The starting design is a 92-residue minibinder that lays its β-sheet and neighbouring loops against a GNAT-family acetyltransferase from Solobacterium. All structures and binding effects here are computed, not measured.

Target sequence: MEIRFEENGAKAYNDEGKEVGLCEYYEKDGKWVLNHTVVDPSMKGQGIAGKLLDCVLEHAREKKVKIVPECSYVAHAFEKNPALKEEFE

Starting binder: QINVNKLSDEEMRRLIRERIVEYLLSKGYIESEDEVKVGKDYRKFKSGFGTWYAFKVDAPMLIDVILKGNKLYLEIYHKDRPDEDVEIDLNQ

Computed backbone of the complex, before any changes:
């Protein structure tokens, strides 16, 4: 399984090269609005959503961009880890 | 039998809202259908395993909603209990 940072987010690919998840954003007011984090239901329980988010956040950190956690997964992740809220909000 | 591919966007949103409300009411997580709203827009995805639709849903708790085929997948994030995964067959 591989995570790739692409044009507007991160995507996860299985060992057969098939896309099985994504965490995507769009830009607004100089921020990245993370609006979708989706993992194929058959692939849940493997931490893929977390790896996708980590990939996006690493790139946002490098570019010094702030995050609007619009999707429920990311909002939940920020609530569980206040350090992420402090860093990116 | 419901065929999601033959529904208009508004019919799809209404069906999805109805089933989310039914589940949340049955669990006592909400008291009124007015506590649930499904956003106008959805994000259509094609993966190696098929096409799915991600909806934005406003509810008293954080919730992710995915429609794939005739199955609705809810991931419910509770403040005081473990995350909850639900599968709803729209033809049941």
């Amino acid at each position: 399984m591989e995570i790739r940072f692409e044009e507007n987010g991160a995507k996860a690919y299985n060992d057969e090269g098939k896309e099985v998840g994504l965490c995507e954003y769009y830009e607004k007011d100089g921020k990245w609005v993370l609006n979708h984090t989706v993992v194929d239901p058959s692939m849940k329980g493997q931490g893929i959503a977390g790896k996708l988010l980590d990939c996006v956040l690493e790139h946002a950190r490098e570019k010094k961009v702030k995050i609007v956690p619009e999707c429920s997964y990311v909002a939940h992740a920020f609530e569980k880890n206040p350090a992420l809220k402090e860093e990116f909000e | 039998q419901i065929n999601v591919n033959k529904l208009s966007d508004e019919e799809m949103r209404r069906l999805i809202r109805e089933r989310i409300v039914e589940y949340l009411l049955s669990k006592g997580y909400i008291e009124s259908e007015d506590e649930v709203k499904v956003g106008k827009d959805y994000r259509k995805f094609k993966s190696g395993f098929g096409t799915w639709y991600a909806f934005k849903v406003d509810a008293p708790m954080l919730i992710d909603v995915i429609l794939k085929g005739n199955k609705l997948y809810l991931e419910i994030y509770h403040k005081d209990r473990p995350d909850e995964d639900v599968e709803i067959d729209l033809n049941q």

On the binder's first strand, R43 forms a salt bridge with target E24, and F45 rests on target L22, H36 and V38. Binder W52, on the second strand, covers target V38, D40 and P41, while binder K56, K68 and E75 pair with target E70, D40 and K44, respectively. The binder's loop residues L62 and Y77 meet the target helix bearing S72, Y73 and H76. Each mutant is built on the best design so far, called the reference, and compared with it.

Is binding to the target predicted to be worse or better with F45Y/S47H/K56T?

Result: Far worse, and the starting design remains the reference. There, F45 sits on target L22, H36 and V38, binder S47 grazes target E19 and D40, and binder K56 bonds to target E70 and the N35 backbone. The mutant cannot be placed reliably on the target. Threonine probably loses lysine's links, but no single replacement can be blamed.

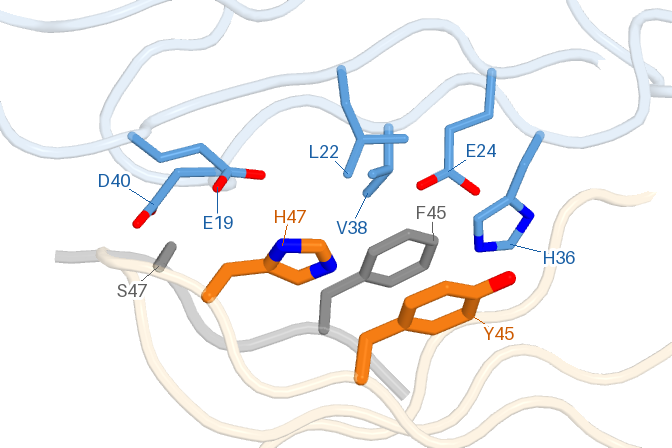
Binder F45Y/S47H near target E19, L22, H36, V38 and D40, with old side chains in gray, new ones in orange and target residues in blue. Each close-up shows one of several predicted models, with close polar atoms joined by dashes; a bond that most other predictions lack is treated as absent in the text.

Is G39K expected to increase the affinity of the binder for the target?

Result: Yes, an increase is expected, and this mutant becomes the reference. Neither glycine nor lysine at this loop position makes a lasting contact with the target, so the contacts do not explain the gain.

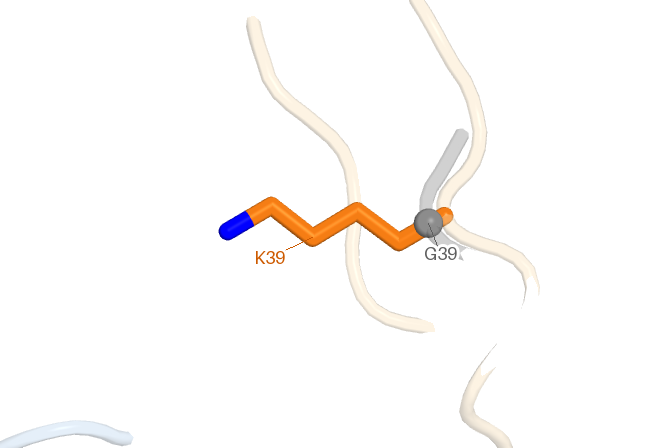
Binder G39K, with no target residue close enough to show.

How is F49P/L62R/Y77G predicted to alter the way the binder recognises the target?

Result: Recognition worsens greatly, so the reference stays. All three are loop residues: F49 touches target V20, L62 lies against target S72, A75 and H76, and Y77 against target S72, Y73 and H76. No dependable bound arrangement emerges for the mutant. Removing two rings and adding a charge plausibly spoils this packing, though the effects cannot be separated.

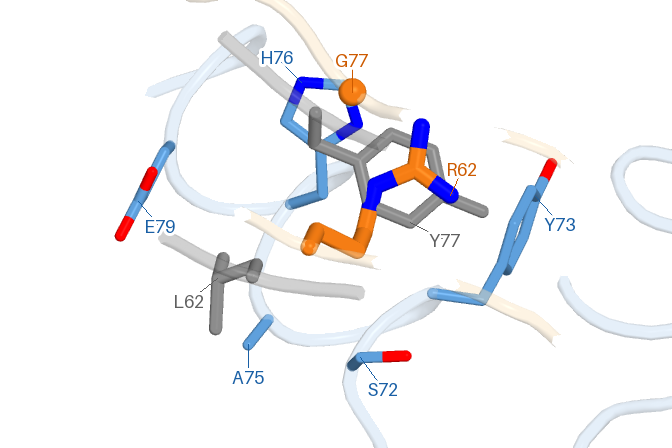
Binder L62R/Y77G beside target S72, Y73, A75, H76 and E79.

Is modelled binding worse or better with P60E?

Result: Much worse, and proline is kept. Neither side chain at this loop position steadily touches the target, yet the binder shifts. Binder R43 loses its packing against target H36, W52 leaves target D40, and K56 loses its hydrogen bond to target N35. New contacts, including binder F49 with target V38, apparently fail to compensate. Proline's rigidity may help hold the loop in shape.

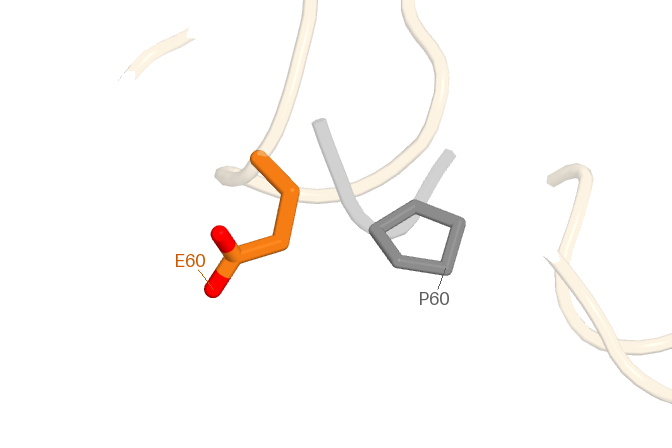
Binder P60E, with the two designs superimposed and no target residue near enough to draw.

Is E75D expected to raise the binder's affinity?

Result: No; little change is expected, and the replacement is not adopted. In the reference, E75 on the fourth strand only brushes target K44. Aspartate forms a salt bridge with it, and binder F45 gains contact with target H36. The bridge may add little because water competes for both charges.

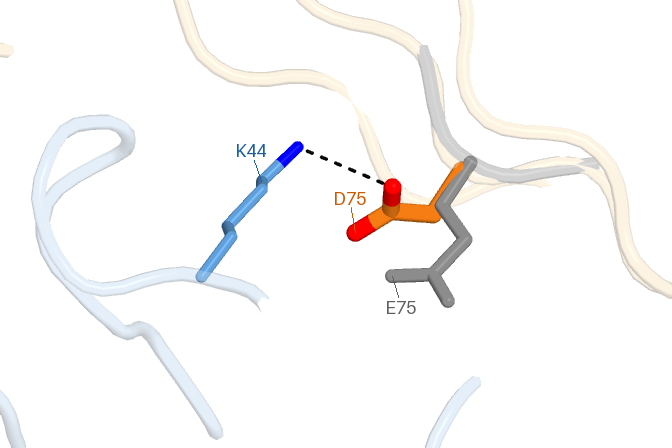
Binder E75D beside target K44.

How does K56Y alter predicted recognition of the target?

Result: Recognition worsens sharply, and lysine stays. From its loop, K56 forms a salt bridge with target E70 and a hydrogen bond to the backbone of target N35. With tyrosine, the binder's position is uncertain. A bulky, neutral ring probably cannot stand in for a flexible, positively charged side chain here.

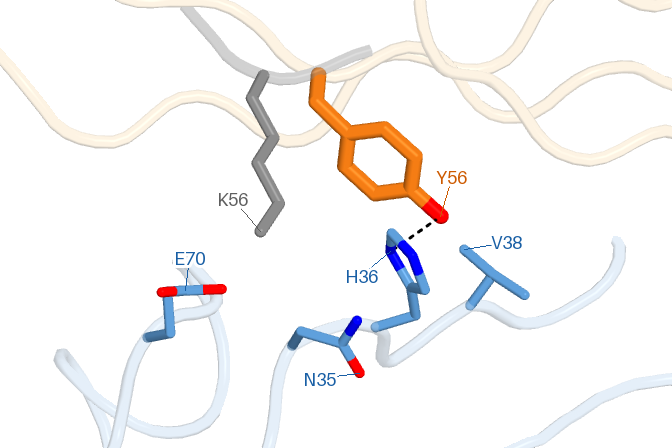
Binder K56Y near target N35, H36, V38 and E70.

Is binding predicted to be worse or better with E33I/V38P/W52L?

Result: Far better, and all three replacements enter the reference. Binder loop positions 33 and 38 have no lasting target contact before or after. W52 lies on target V38 and D40 in the previous reference, and leucine adds P41. Binder F45 also gains target E19, V20 and G21. The smaller leucine may let the sheet settle more snugly, but the loop replacements could also be responsible.

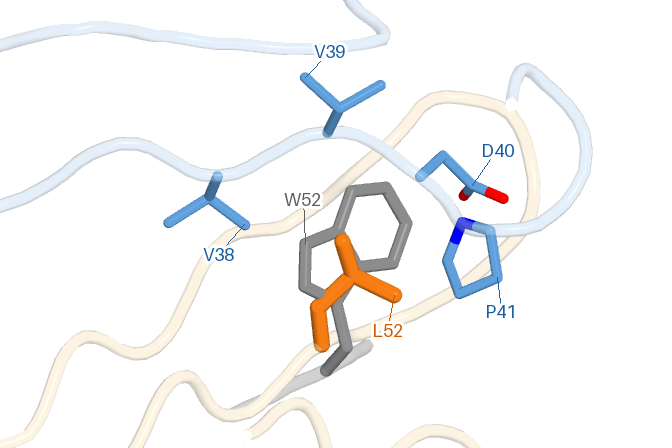
Binder W52L beside target V38, V39, D40 and P41.

Is E75D expected to increase affinity in this new reference?

Result: No; essentially no change is expected, and glutamate stays. E75 now has no steady partner on the target. Aspartate again bridges to target K44, while binder Y77 loses contact with target S72. In both backgrounds, the added salt bridge brings no clear predicted benefit.

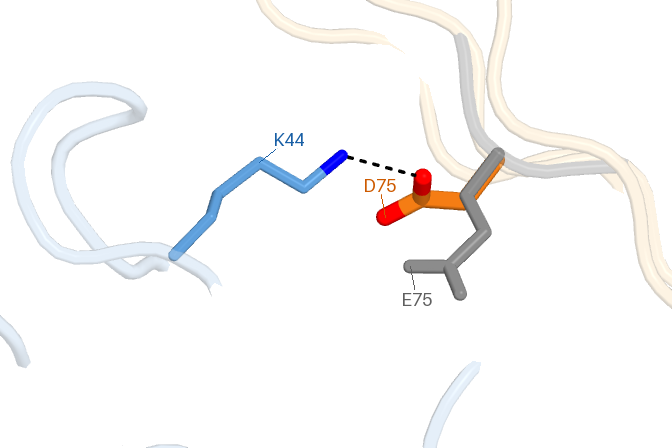
Binder E75D and target K44.

How is E10D predicted to affect recognition of the target?

Result: Recognition is about the same, and the reference is retained. Position 10 lies in the binder's first helix, where neither residue engages the target. Shortening the side chain while keeping its charge presumably disturbs little.

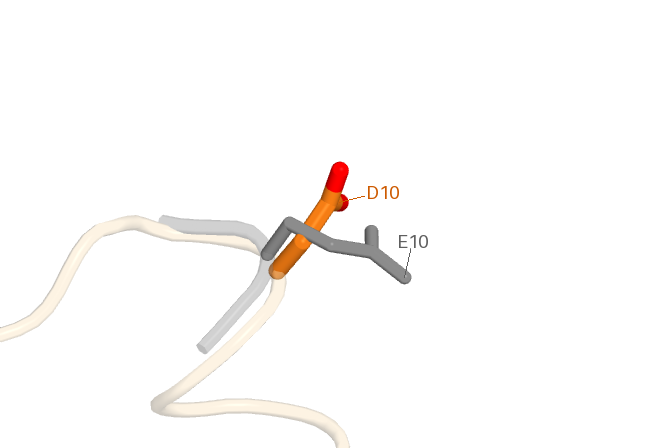
Binder E10D, with no target residue within drawing distance.

Is computed binding worse or better with F45R?

Result: Far worse, so phenylalanine stays. Its ring spreads over target E19, V20, G21, L22 and V38. Arginine keeps L22 and forms a salt bridge with target E24, but comes near the positive charge of target K11. Binder L52, K56 and L62 also lose contacts. Lost packing and charge repulsion probably outweigh the new pairing.

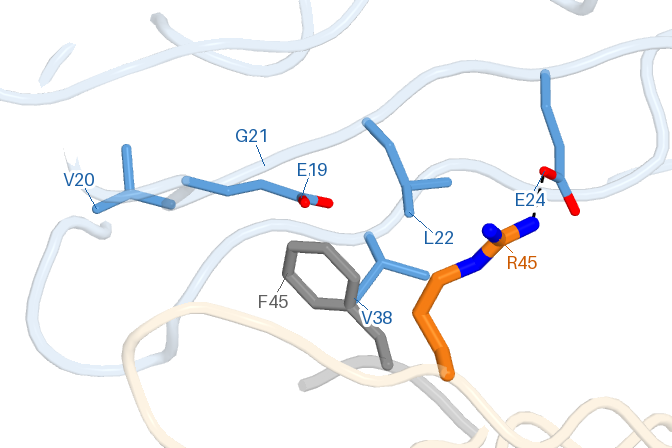
Binder F45R among target E19, V20, G21, L22, E24 and V38.

Is K46E expected to strengthen binding to the target?

Result: No; no appreciable change is expected, and it is not carried forward. Neither residue holds a target contact. Side chains alternate faces along a strand, so this neighbour of binder F45 probably points away from the interface, where a charge reversal matters little.

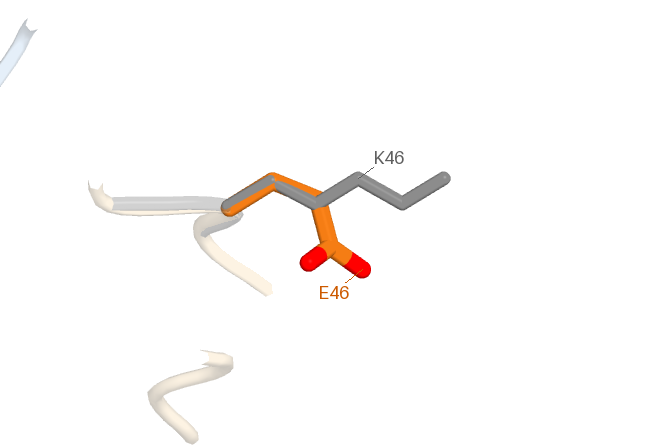
Binder K46E, with no target residue near enough to appear.

How does I16A alter recognition in the model?

Result: Recognition improves, and I16A joins the reference. This position in the first helix has no steady target contact with either side chain, although binder R43 now reaches target V38. A small internal adjustment is possible, but the contacts offer no direct explanation.

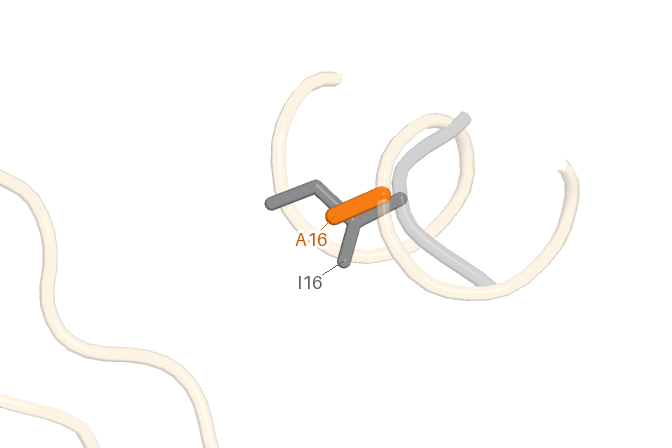
Binder I16A, with no target residue close enough to draw.

Is predicted binding worse or better with R43S?

Result: Worse, and arginine is kept. R43 stretches from the first strand across target E24, H36 and V38, forming a salt bridge with E24. Serine retains only H36, and binder A54 also loses target V38. Both the reach and the charge of arginine appear useful.

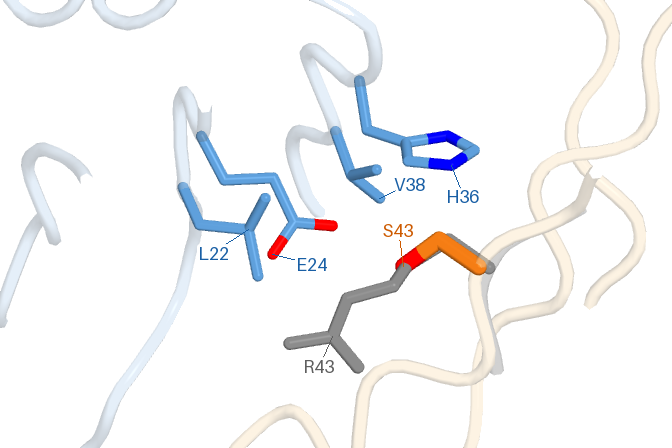
Binder R43S near target L22, E24, H36 and V38.

Is S47A expected to increase the binder's affinity for the target?

Result: No; a large decrease is expected, so serine stays. In the current reference, S47 on the first strand nestles against target D40 and hydrogen-bonds to it. Alanine merely skims target E19 and D40. Binder R43 loses target V38, while binder D85 gains a salt bridge to target K44. The missing hydroxyl is the likely cause of the decline.

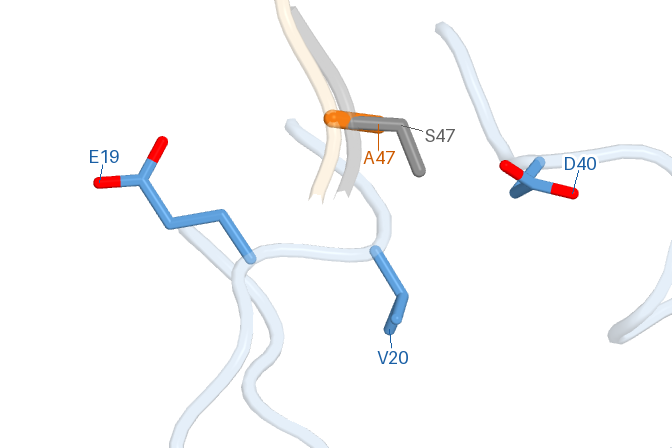
Binder S47A beside target E19, V20 and D40.

How is F45A predicted to change the way the binder recognises the target?

Result: Recognition worsens, and the reference stands. The ring's broad contact with target E19 through L22 and V38 shrinks to a light touch on L22 and V38, and binder L52 loses target P41. Together with F45R, this suggests that the patch suits a side chain that is both large and nonpolar.

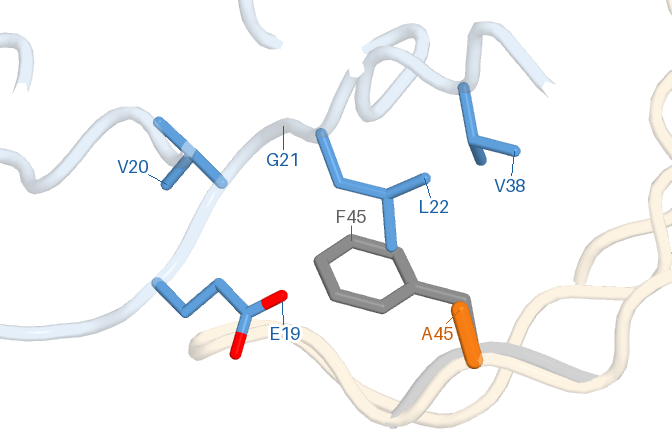
Binder F45A near target E19, V20, G21, L22 and V38.

Is modelled binding to the target worse or better with S47N?

Result: Much worse, and serine is again retained. Asparagine hydrogen-bonds to target E19 instead of D40. The backbone bond between binder G48 and target E19 disappears, as do the contacts of binder L52 with target D40 and binder R43 with target V38. Polarity alone seems insufficient, since both alanine and asparagine give up serine's bond to D40.

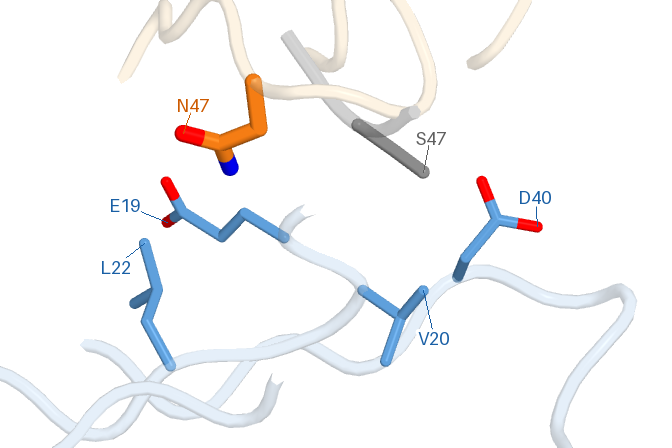
Binder S47N near target E19, V20, L22 and D40.

Is Y77S expected to raise affinity for the target?

Result: No; a steep decrease is expected, and tyrosine stays. From its loop, Y77 leans on target S72, Y73 and H76, whereas serine reaches only H76. The salt bridge between binder K56 and target E70 is also lost. Both residues have a hydroxyl, so the ring's surface and reach are probably what this helix needs.

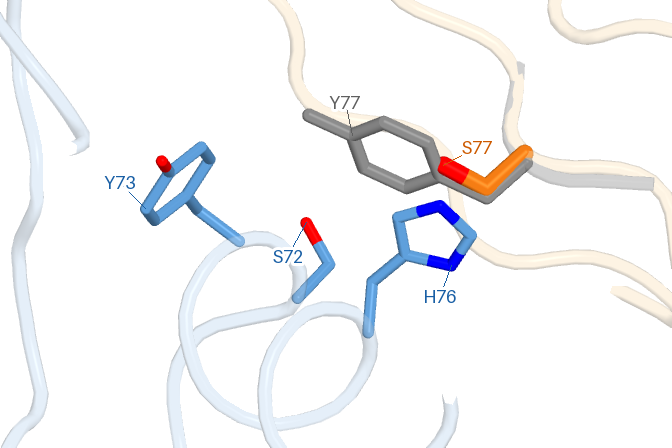
Binder Y77S beside target S72, Y73 and H76.

How does E87H alter computed recognition of the target?

Result: Recognition worsens greatly, and glutamate is kept. E87, on the fifth strand, makes only glancing contact with target K44, and the mutant has no trustworthy placement. Negative charge near that lysine may help, but so faint a contact does not account for the size of the loss.

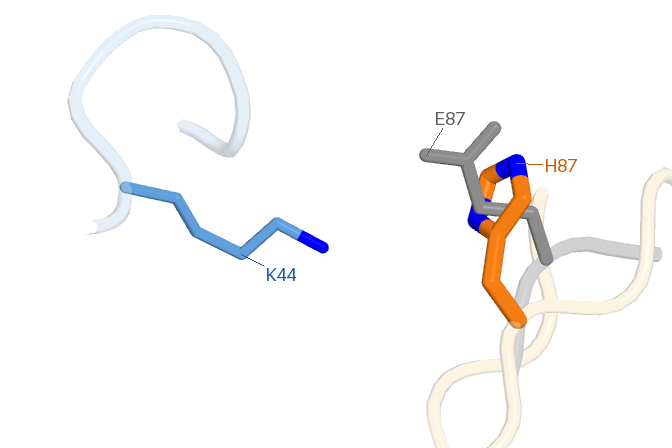
Binder E87H near target K44, with the two designs superimposed.

Is binding predicted to be worse or better with L52F?

Result: Neither; it is about the same, and leucine stays. In the reference, L52 touches target D40 and P41. Phenylalanine adds target V38 and V39, but binder R43 and A54 both lose target V38. The larger side chain seems to take over packing from its neighbours without a net gain.

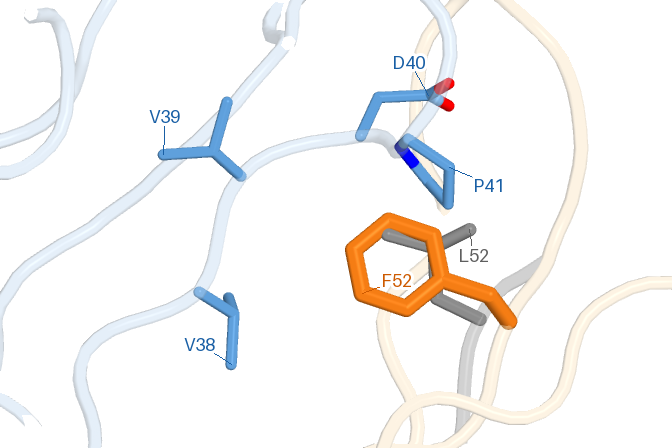
Binder L52F beside target V38, V39, D40 and P41.

The best design overall carries I16A/E33I/V38P/G39K/W52L. It is predicted to bind far better than the starting design, and its interface is modelled with confidence.

Final binder: QINVNKLSDEEMRRLARERIVEYLLSKGYIESIDEVKPKKDYRKFKSGFGTLYAFKVDAPMLIDVILKGNKLYLEIYHKDRPDEDVEIDLNQ

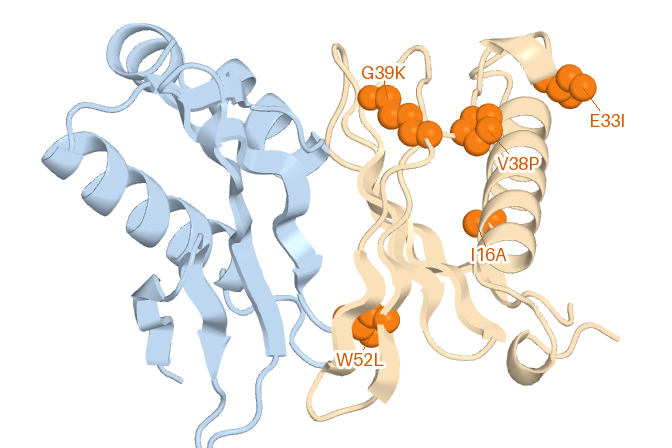
The whole final complex, with the target in pale blue, the binder in pale orange and side chains that differ from the start as orange spheres.

Against this target, the predictions favor a binder whose first strand offers three kinds of side chain: a long, positive R43 for target E24, a large, nonpolar F45 for the surface formed by target E19 through L22 and V38, and a small hydrogen-bond donor, S47, for target D40. They also favor lysine at binder position 56 for target E70 and the N35 backbone, and tyrosine at 77 against the target helix around Y73 and H76. Binder L62 shares that helix, though it is never replaced alone. At binder position 52, leucine and phenylalanine serve about equally over target D40 and P41.

The predictions argue against shrinking binder R43, F45 or Y77, putting positive charge at 45, exchanging S47 for alanine or asparagine, or placing a ring at 56. An added salt bridge from position 75 to target K44 offers little. Away from the main contacts, they favor keeping binder A16, K39, P60 and E87, along with the I33 and P38 that accompany L52, so a residue with little target contact should not be assumed free to change.